# A minibinder on the helix and loop of a DUF3892 protein

The surface that this 63-residue minibinder covered on its target, a DUF3892 domain-containing protein, comprised one face of a helix, the strand leading into it and a nearby loop. All structures and binding effects described here were computed, and none was measured.

Target sequence: MSVSKITHIRLSGESSELTDKITHVKLSDDTVETVAQVVLYIDKENKYYYVDASGARIEVESVHPTGKLPYIRTKLNATTKDNLLNLPTF

Starting binder: NETQKEKDIREIIEAYARMIKRGELSDEAIKMVIALLREAFENGDISSRVYLDLLEILAKALQ

A model of the two together, with the target as the first chain:
Amino acid sequence: MSVSKITHIRLSGESSELTDKITHVKLSDDTVETVAQVVLYIDKENKYYYVDASGARIEVESVHPTGKLPYIRTKLNATTKDNLLNLPTF
Amino acid sequence: NETQKEKDIREIIEAYARMIKRGELSDEAIKMVIALLREAFENGDISSRVYLDLLEILAKALQ
């Protein structure tokens, strides 16, 4: 089991309001992973987090929608806007 | 001998191929799978041999 910090995101160039547009992440050790690799490792019980503007660690989860490829999002209640999209892009 | 990244990409593509065989992915999602595999090859993350092996797996899933 590993714990990885996401510091940057890459978007597909579509609307930035949904985390299913995240294609790649950059980790604190400068490693770049595709969202598919992150999902693979989350599903194998490795943990990913990011740090929000307040300095809080926020856990990331995988999502397996019907008819679409898996993606990642903030592990939040249903009414909270996803703060992953606020991370710097690269 | 495959690198760890090649092993991960193979595992990912094989999982997507099973979803395709079961009719669980839309046509748009299938196009994204093919694009993701092509990107992995173009970026040098997988060898040409691994790329061709995984293309064959996807092709069989689409039959």
């Amino acid at each position: 089991m590993s714990v990885s910090k996401i510091t940057h995101i890459r978007l597909s160039g579509e609307s930035s309001e949904l985390t299913d547009k995240i294609t790649h992440v950059k980790l604190s050790d400068d490693t770049v992973e595709t969202v598919a690799q992150v999902v693979l490792y989350i599903d194998k019980e490795n943990k990913y987090y990011y740090v929000d503007a307040s300095g809080a660690r926020i856990e990331v989860e995988s999502v397996h929608p019907t008819g679409k490829l898996p993606y990642i999002r903030t592990k939040l209640n249903a009414t909270t806007k996803d703060n992953l999209l606020n991370l710097p892009t690269f | 001998n495959e690198t760890q990244k090649e092993k991960d990409i193979r595992e990912i593509i094989e999982a997507y191929a099973r979803m395709i065989k079961r009719g669980e992915l839309s046509d748009e999602a299938i196009k994204m799978v093919i694009a993701l595999l092509r990107e992995a090859f173009e970026n040098g993350d997988i060898s040409s041999r691994v790329y061709l092996d995984l293309l064959e797996i996807l092709a069989k899933a689409l039959q």

The binder's first helix laid Asp8, Glu11 and Ile12 against the target helix, which presented Ala36, Gln37, Leu40, Tyr41 and Lys44. Binder Tyr16, the following loop and the second helix surrounded Leu69 of the target loop. Each design was made from the running best, and its substitutions were carried forward only if they improved on it.

## The target helix and its neighbouring strand

The first design, Q4R+I9Y, replaced Gln4 and Ile9 of the binder's first helix, neither in lasting contact with the target. The complex was predicted to be tighter than the starting one, and this became the running best. Arg4 formed a salt bridge with target Glu33 and lay against target Tyr41, hydrogen-bonding to it. Tyr9 hydrogen-bonded to target Thr34 and rested on Gln37. Both longer side chains apparently reached unused polar partners, though their contributions could not be separated.

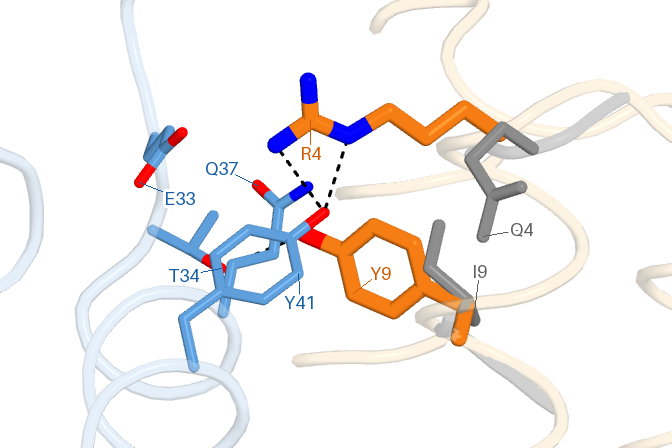
Q4R+I9Y, with old side chains in gray, new ones in orange, and target Glu33, Thr34, Gln37 and Tyr41 in blue. Each close-up shows one of several predicted models, with close polar atoms joined by dashes; the description keeps to bonds found in a majority of the models.

D8F+E24R changed Asp8, which now hydrogen-bonded to target Gln37 and Tyr41 while lying against Leu40 and Tyr41, and loop residue Glu24, which grazed target Gly67. For this variant, predicted binding deteriorated sharply. No reliable arrangement of the complex emerged, so contacts could not explain the loss, although a phenyl ring cannot reproduce a carboxylate's hydrogen bonds.

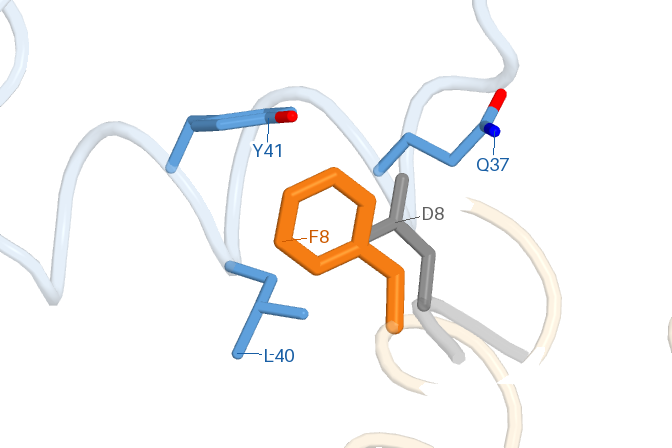
D8F beside target Gln37, Leu40 and Tyr41.

## Where the binder's helices met the target

A29F concerned the second helix, where Ala29 sat against target Lys68 and Leu69. The substitution was predicted to hurt binding severely, and the binder could not be placed with confidence. A space suited to a methyl group probably had no room for a ring.

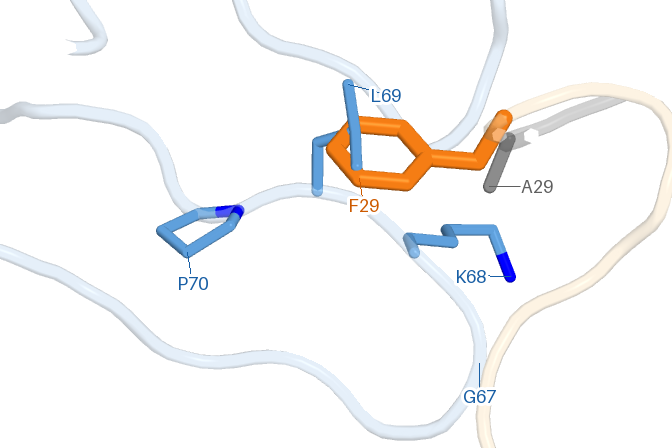
A29F superimposed on the earlier design's pose, with target Gly67, Lys68, Leu69 and Pro70.

D8L altered only Asp8, the hydrogen-bond partner of target Gln37 and Tyr41. The modelled complex was far looser than with the running best. Leu8 touched just Gln37, while binder Arg4 lost target Tyr41 and binder Tyr9 lost its bond to target Thr34. Leucine branches much as aspartate does, which suggested that the polar tip was what mattered.

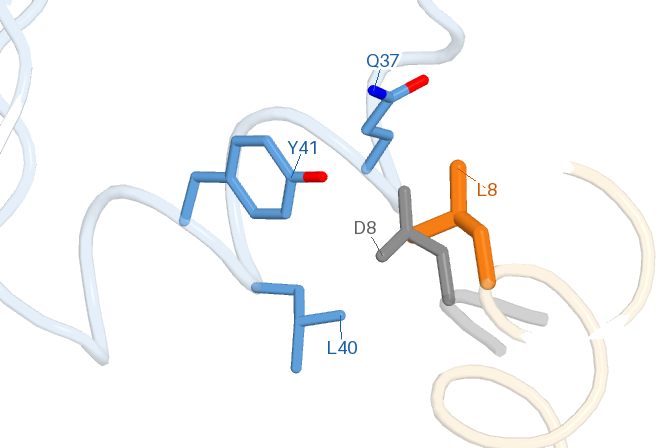
D8L with target Gln37, Leu40 and Tyr41.

Y9K+I12V replaced Tyr9, which spanned target Thr34 and Gln37, and Ile12, which covered target Ala36, Gln37 and Leu40. For this pair, computed binding deteriorated greatly. Lys9 only brushed Thr34, Val12 fell short of Leu40, and binder Arg4 and Asp8 each lost a hydrogen bond. Removing the ring, shortening the hydrophobic side chain or both could have been responsible.

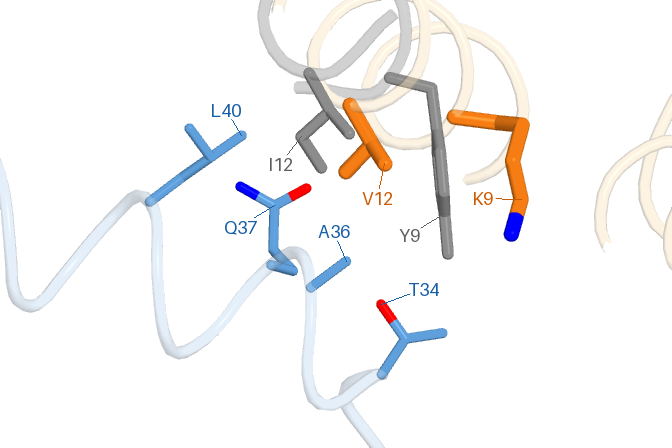
Y9K+I12V facing target Thr34, Ala36, Gln37 and Leu40.

## Around the target loop

E24H+L25I lay in the binder's loop, where Glu24 skimmed target Gly67 and Leu25 leaned on target Leu69. The pair was predicted to hurt binding. His24 made only glancing contact with target Gly67 and Lys68, as did Ile25 with Gly67 and Leu69. Branching nearer the backbone may have drawn residue 25 away from Leu69, but the histidine could also have contributed.

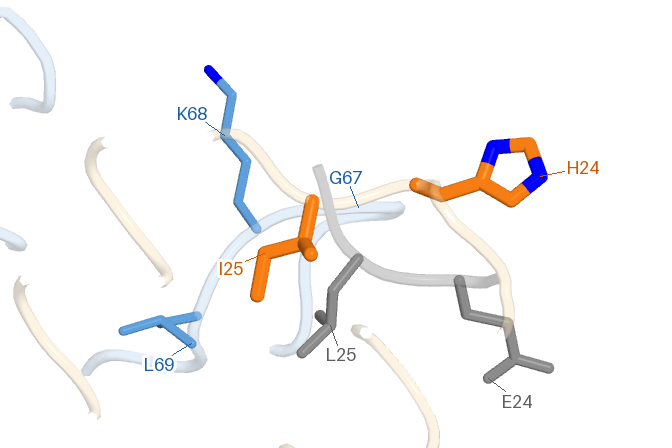
E24H+L25I near target Gly67, Lys68 and Leu69.

Y16E removed a first-helix ring that rested on target Leu69 and Pro70. The resulting complex was expected to be much looser than with the running best. Glu16 reached only Leu69, and binder Ala29 lost its contact with that residue. A charged group was presumably a poor cover for this nonpolar patch.

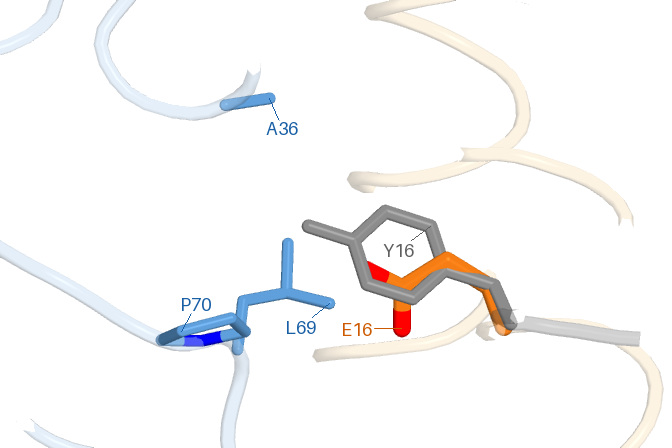
Y16E with target Ala36, Leu69 and Pro70.

L25H changed only the binder's loop leucine, which lay against target Leu69. For this variant, modelled binding deteriorated. His25 left Leu69 and scarcely met target Gly67, and hydrogen bonds from binder Arg4 and Asp8 to the target helix disappeared. As with isoleucine, the likely cost was poorer hydrophobic enclosure of Leu69.

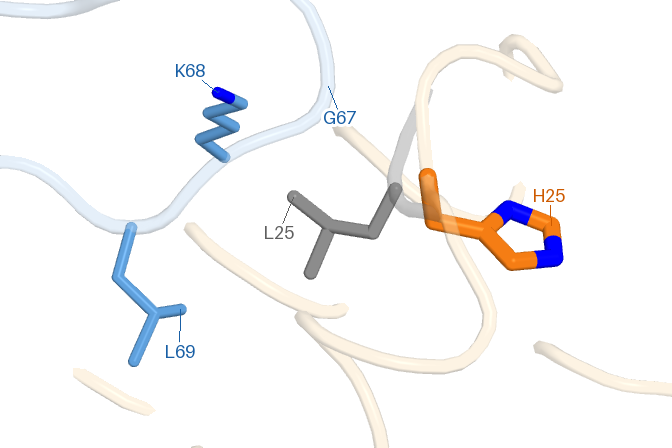
L25H beside target Gly67, Lys68 and Leu69.

Y16W exchanged the tyrosine over target Leu69 and Pro70 for tryptophan. It was predicted to help binding and joined Q4R+I9Y in the running best. Trp16 kept both contacts and added target Ala36, although binder Tyr9 slipped off target Gln37. The broader ring seemed to bridge the nonpolar surfaces of the target's loop and helix.

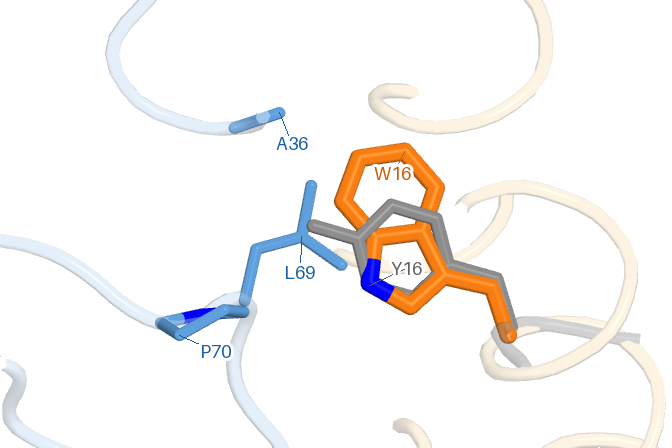
Y16W among target Ala36, Leu69 and Pro70.

## Polar partners on the target helix

D8S put serine in place of the aspartate that engaged target Gln37, Leu40 and Tyr41. The computed complex was far looser than with the running best. Ser8 kept only the hydrogen bond to Gln37, while binder Tyr9 lost its bond to target Thr34 and Trp16 left target Pro70. Polarity alone appeared insufficient without aspartate's reach and charge.

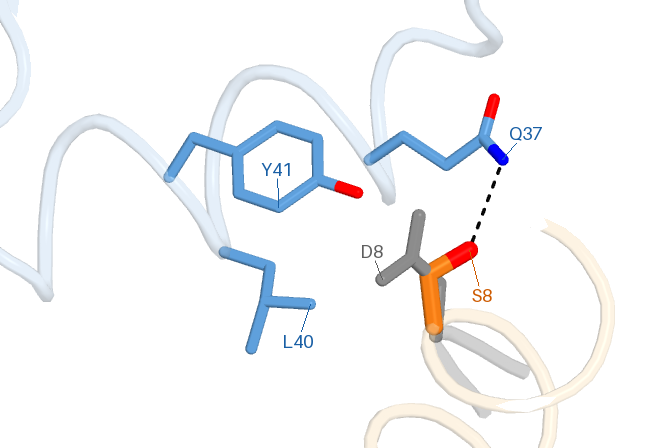
D8S facing target Gln37, Leu40 and Tyr41.

E11D+L36T altered Glu11, which lay on target Leu40 and formed a salt bridge with Lys44, and second-helix Leu36, which grazed target Leu69. For this design, predicted binding declined. Asp11 retained both partners, Thr36 had no persistent contact, and binder Trp16 and Ala29 lost target Pro70 and Leu69, respectively. The smaller, more polar threonine may have loosened nearby packing, but neither substitution was tested alone.

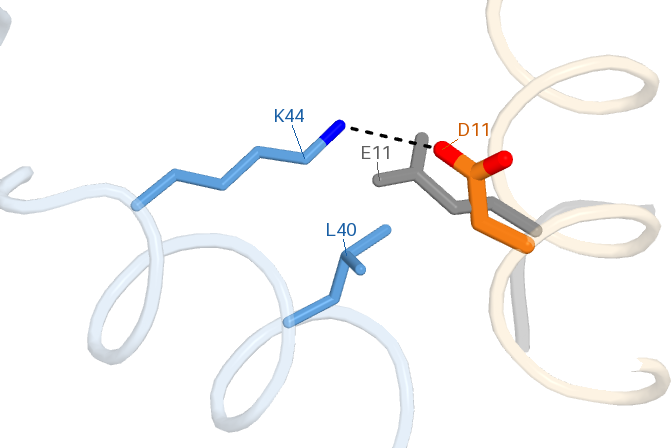
E11D with target Leu40 and Lys44.

## Between the target's helix and loop

W16Y+E56D reverted Trp16, which covered target Ala36, Leu69 and Pro70, and shortened Glu56, a third-helix residue without a steady target partner. The pair was expected to hurt binding. Tyr16 lost Ala36 and Asp56 stayed out of contact. Gains elsewhere, including a hydrogen bond from binder Glu39 to target His24, did not compensate. Given the earlier result of Y16W alone, the smaller ring was the likely cause.

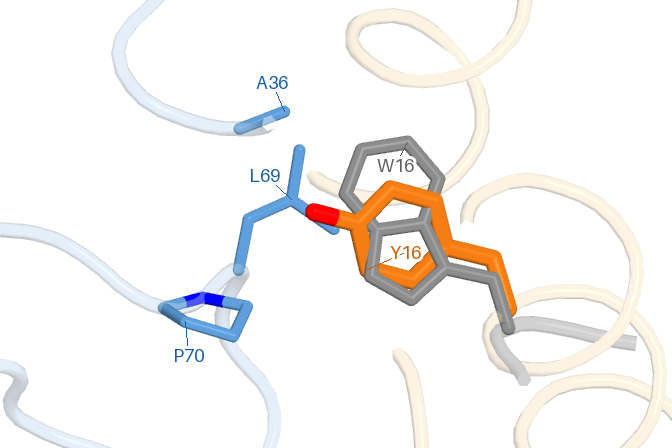
W16Y beside target Ala36, Leu69 and Pro70.

N1G+W16Q changed the terminal Asn1, which had no lasting target contact, and the same bridging tryptophan. This complex was predicted to be much looser than with the running best. Gly1 found no partner and Gln16 touched only target Leu69. Binder Ser26 lost its hydrogen bonds to target Gly67, and Tyr9 replaced Asp8 in bonding to target Gln37. The resemblance to Y16E pointed toward the missing ring, without excluding an effect of Gly1.

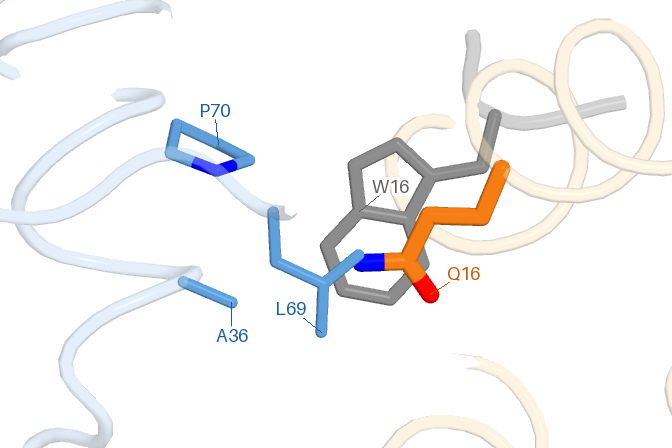
W16Q with target Ala36, Leu69 and Pro70.

L36F enlarged binder Leu36, whose only contact was a marginal one with target Leu69. For this variant, computed binding improved, and it became the running best. Phe36 settled against target Thr34 and Ala36. Binder Tyr9 moved its hydrogen bond from target Thr34 to Gln37 and lay against both. The ring probably filled space that leucine had left open.

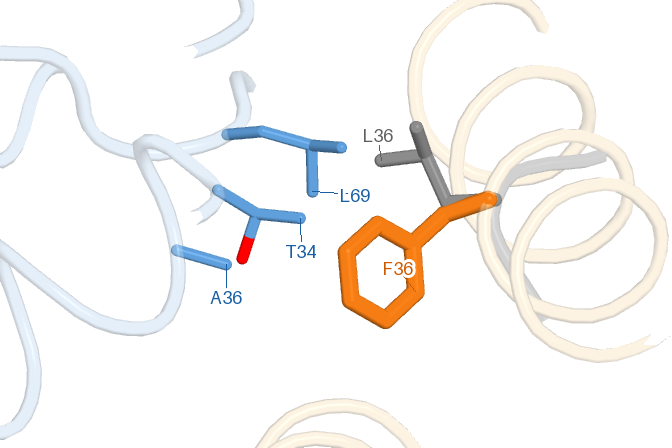
L36F near target Thr34, Ala36 and Leu69.

## Hydrogen bonds to the loop and the helix

S26M involved the binder's loop serine, which bonded to the backbone of target Gly67 through both its own backbone and its hydroxyl. It made little difference to predicted binding and was not kept. Met26 preserved the bond between backbones and rested against Gly67. That bond needs no particular side chain, and the new packing may have offset the lost hydroxyl.

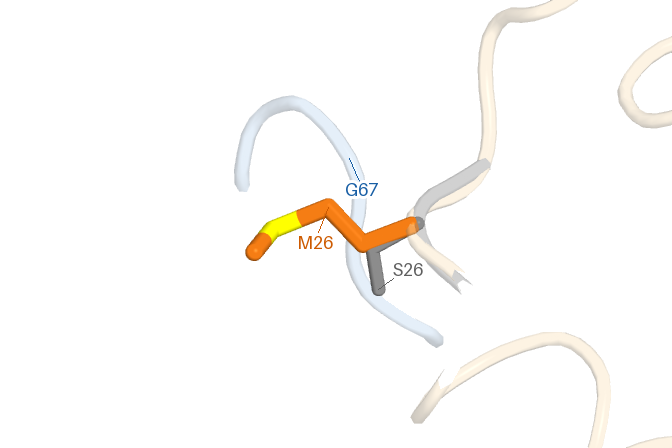
S26M beside target Gly67.

D8Q+Y9Q replaced Asp8, set against target Gln37, Leu40 and Tyr41, and Tyr9, set against target Thr34 and Gln37. The modelled complex was far looser than with the running best. Gln8 touched Gln37 without hydrogen-bonding, Gln9 made no steady contact, and binder Trp16 and Ala29 each lost some contact with the target loop. Flexible amides apparently could not stand in for the carboxylate and ring together.

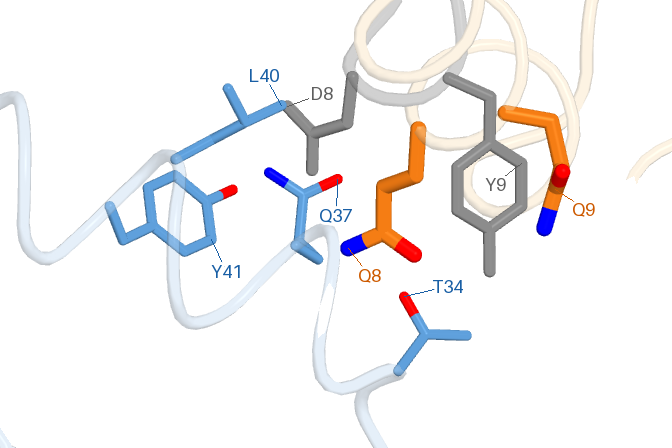
D8Q+Y9Q with target Thr34, Gln37, Leu40 and Tyr41.

D8M substituted methionine for the aspartate bonded to target Gln37 and Tyr41. For this variant, predicted binding deteriorated steeply. Met8 merely lay against Gln37, and binder Tyr9 lost both target Thr34 and Gln37, although binder Glu24 gained a backbone bond to target Gly67. Removing the carboxylate seemed to unsettle its neighbour as well.

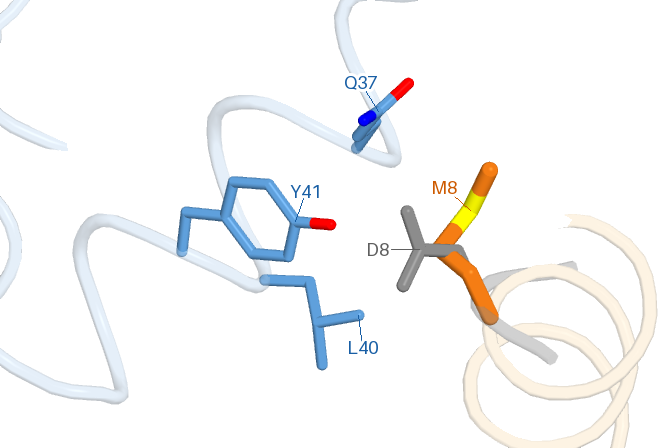
D8M facing target Gln37, Leu40 and Tyr41.

## The interface as a whole

The best design overall carried Q4R+I9Y+Y16W+L36F. It was predicted to bind far better than the starting binder, with a confidently modelled interface.

Final binder: NETRKEKDYREIIEAWARMIKRGELSDEAIKMVIAFLREAFENGDISSRVYLDLLEILAKALQ

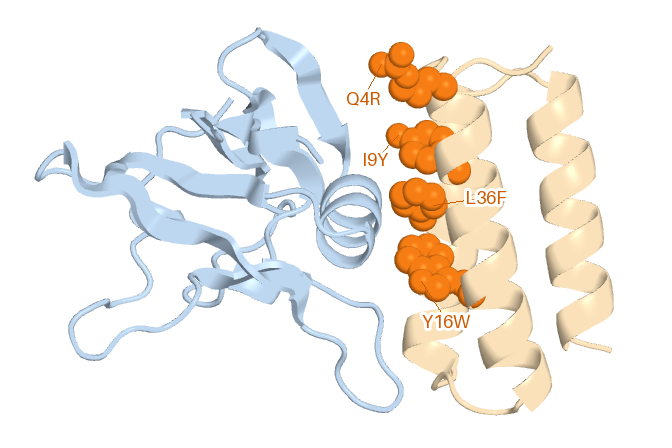
The final complex, with the target in pale blue, the binder in pale orange and side chains that differ from the start as orange spheres.

Along the target helix, the predictions favored aspartate at binder position 8, hydrogen-bonded to target Gln37 and Tyr41; every design that replaced it fared far worse. Beside it, Tyr9 met target Thr34 and Gln37, Ile12 supplied hydrophobic reach to target Leu40, and acidic Glu11 paired with target Lys44, though these three positions were changed only in combinations. Arg4 arrived with Tyr9 but was not among the final contacts, so its value remained uncertain.

Toward the target loop, the predictions favored large aromatic side chains where there was room: Trp16 across target Ala36, Leu69 and Pro70, and Phe36 over target Thr34 and Ala36. They also favored a nonpolar enclosure of target Leu69 by binder Leu25, Ala29, Met32 and Val33, next to a backbone bond to target Gly67 that either serine or methionine at position 26 could provide. The changes to avoid were loss of the aspartate at 8, a polar side chain without a ring at 16, weaker hydrophobic contact at 25 and a bulky ring at 29.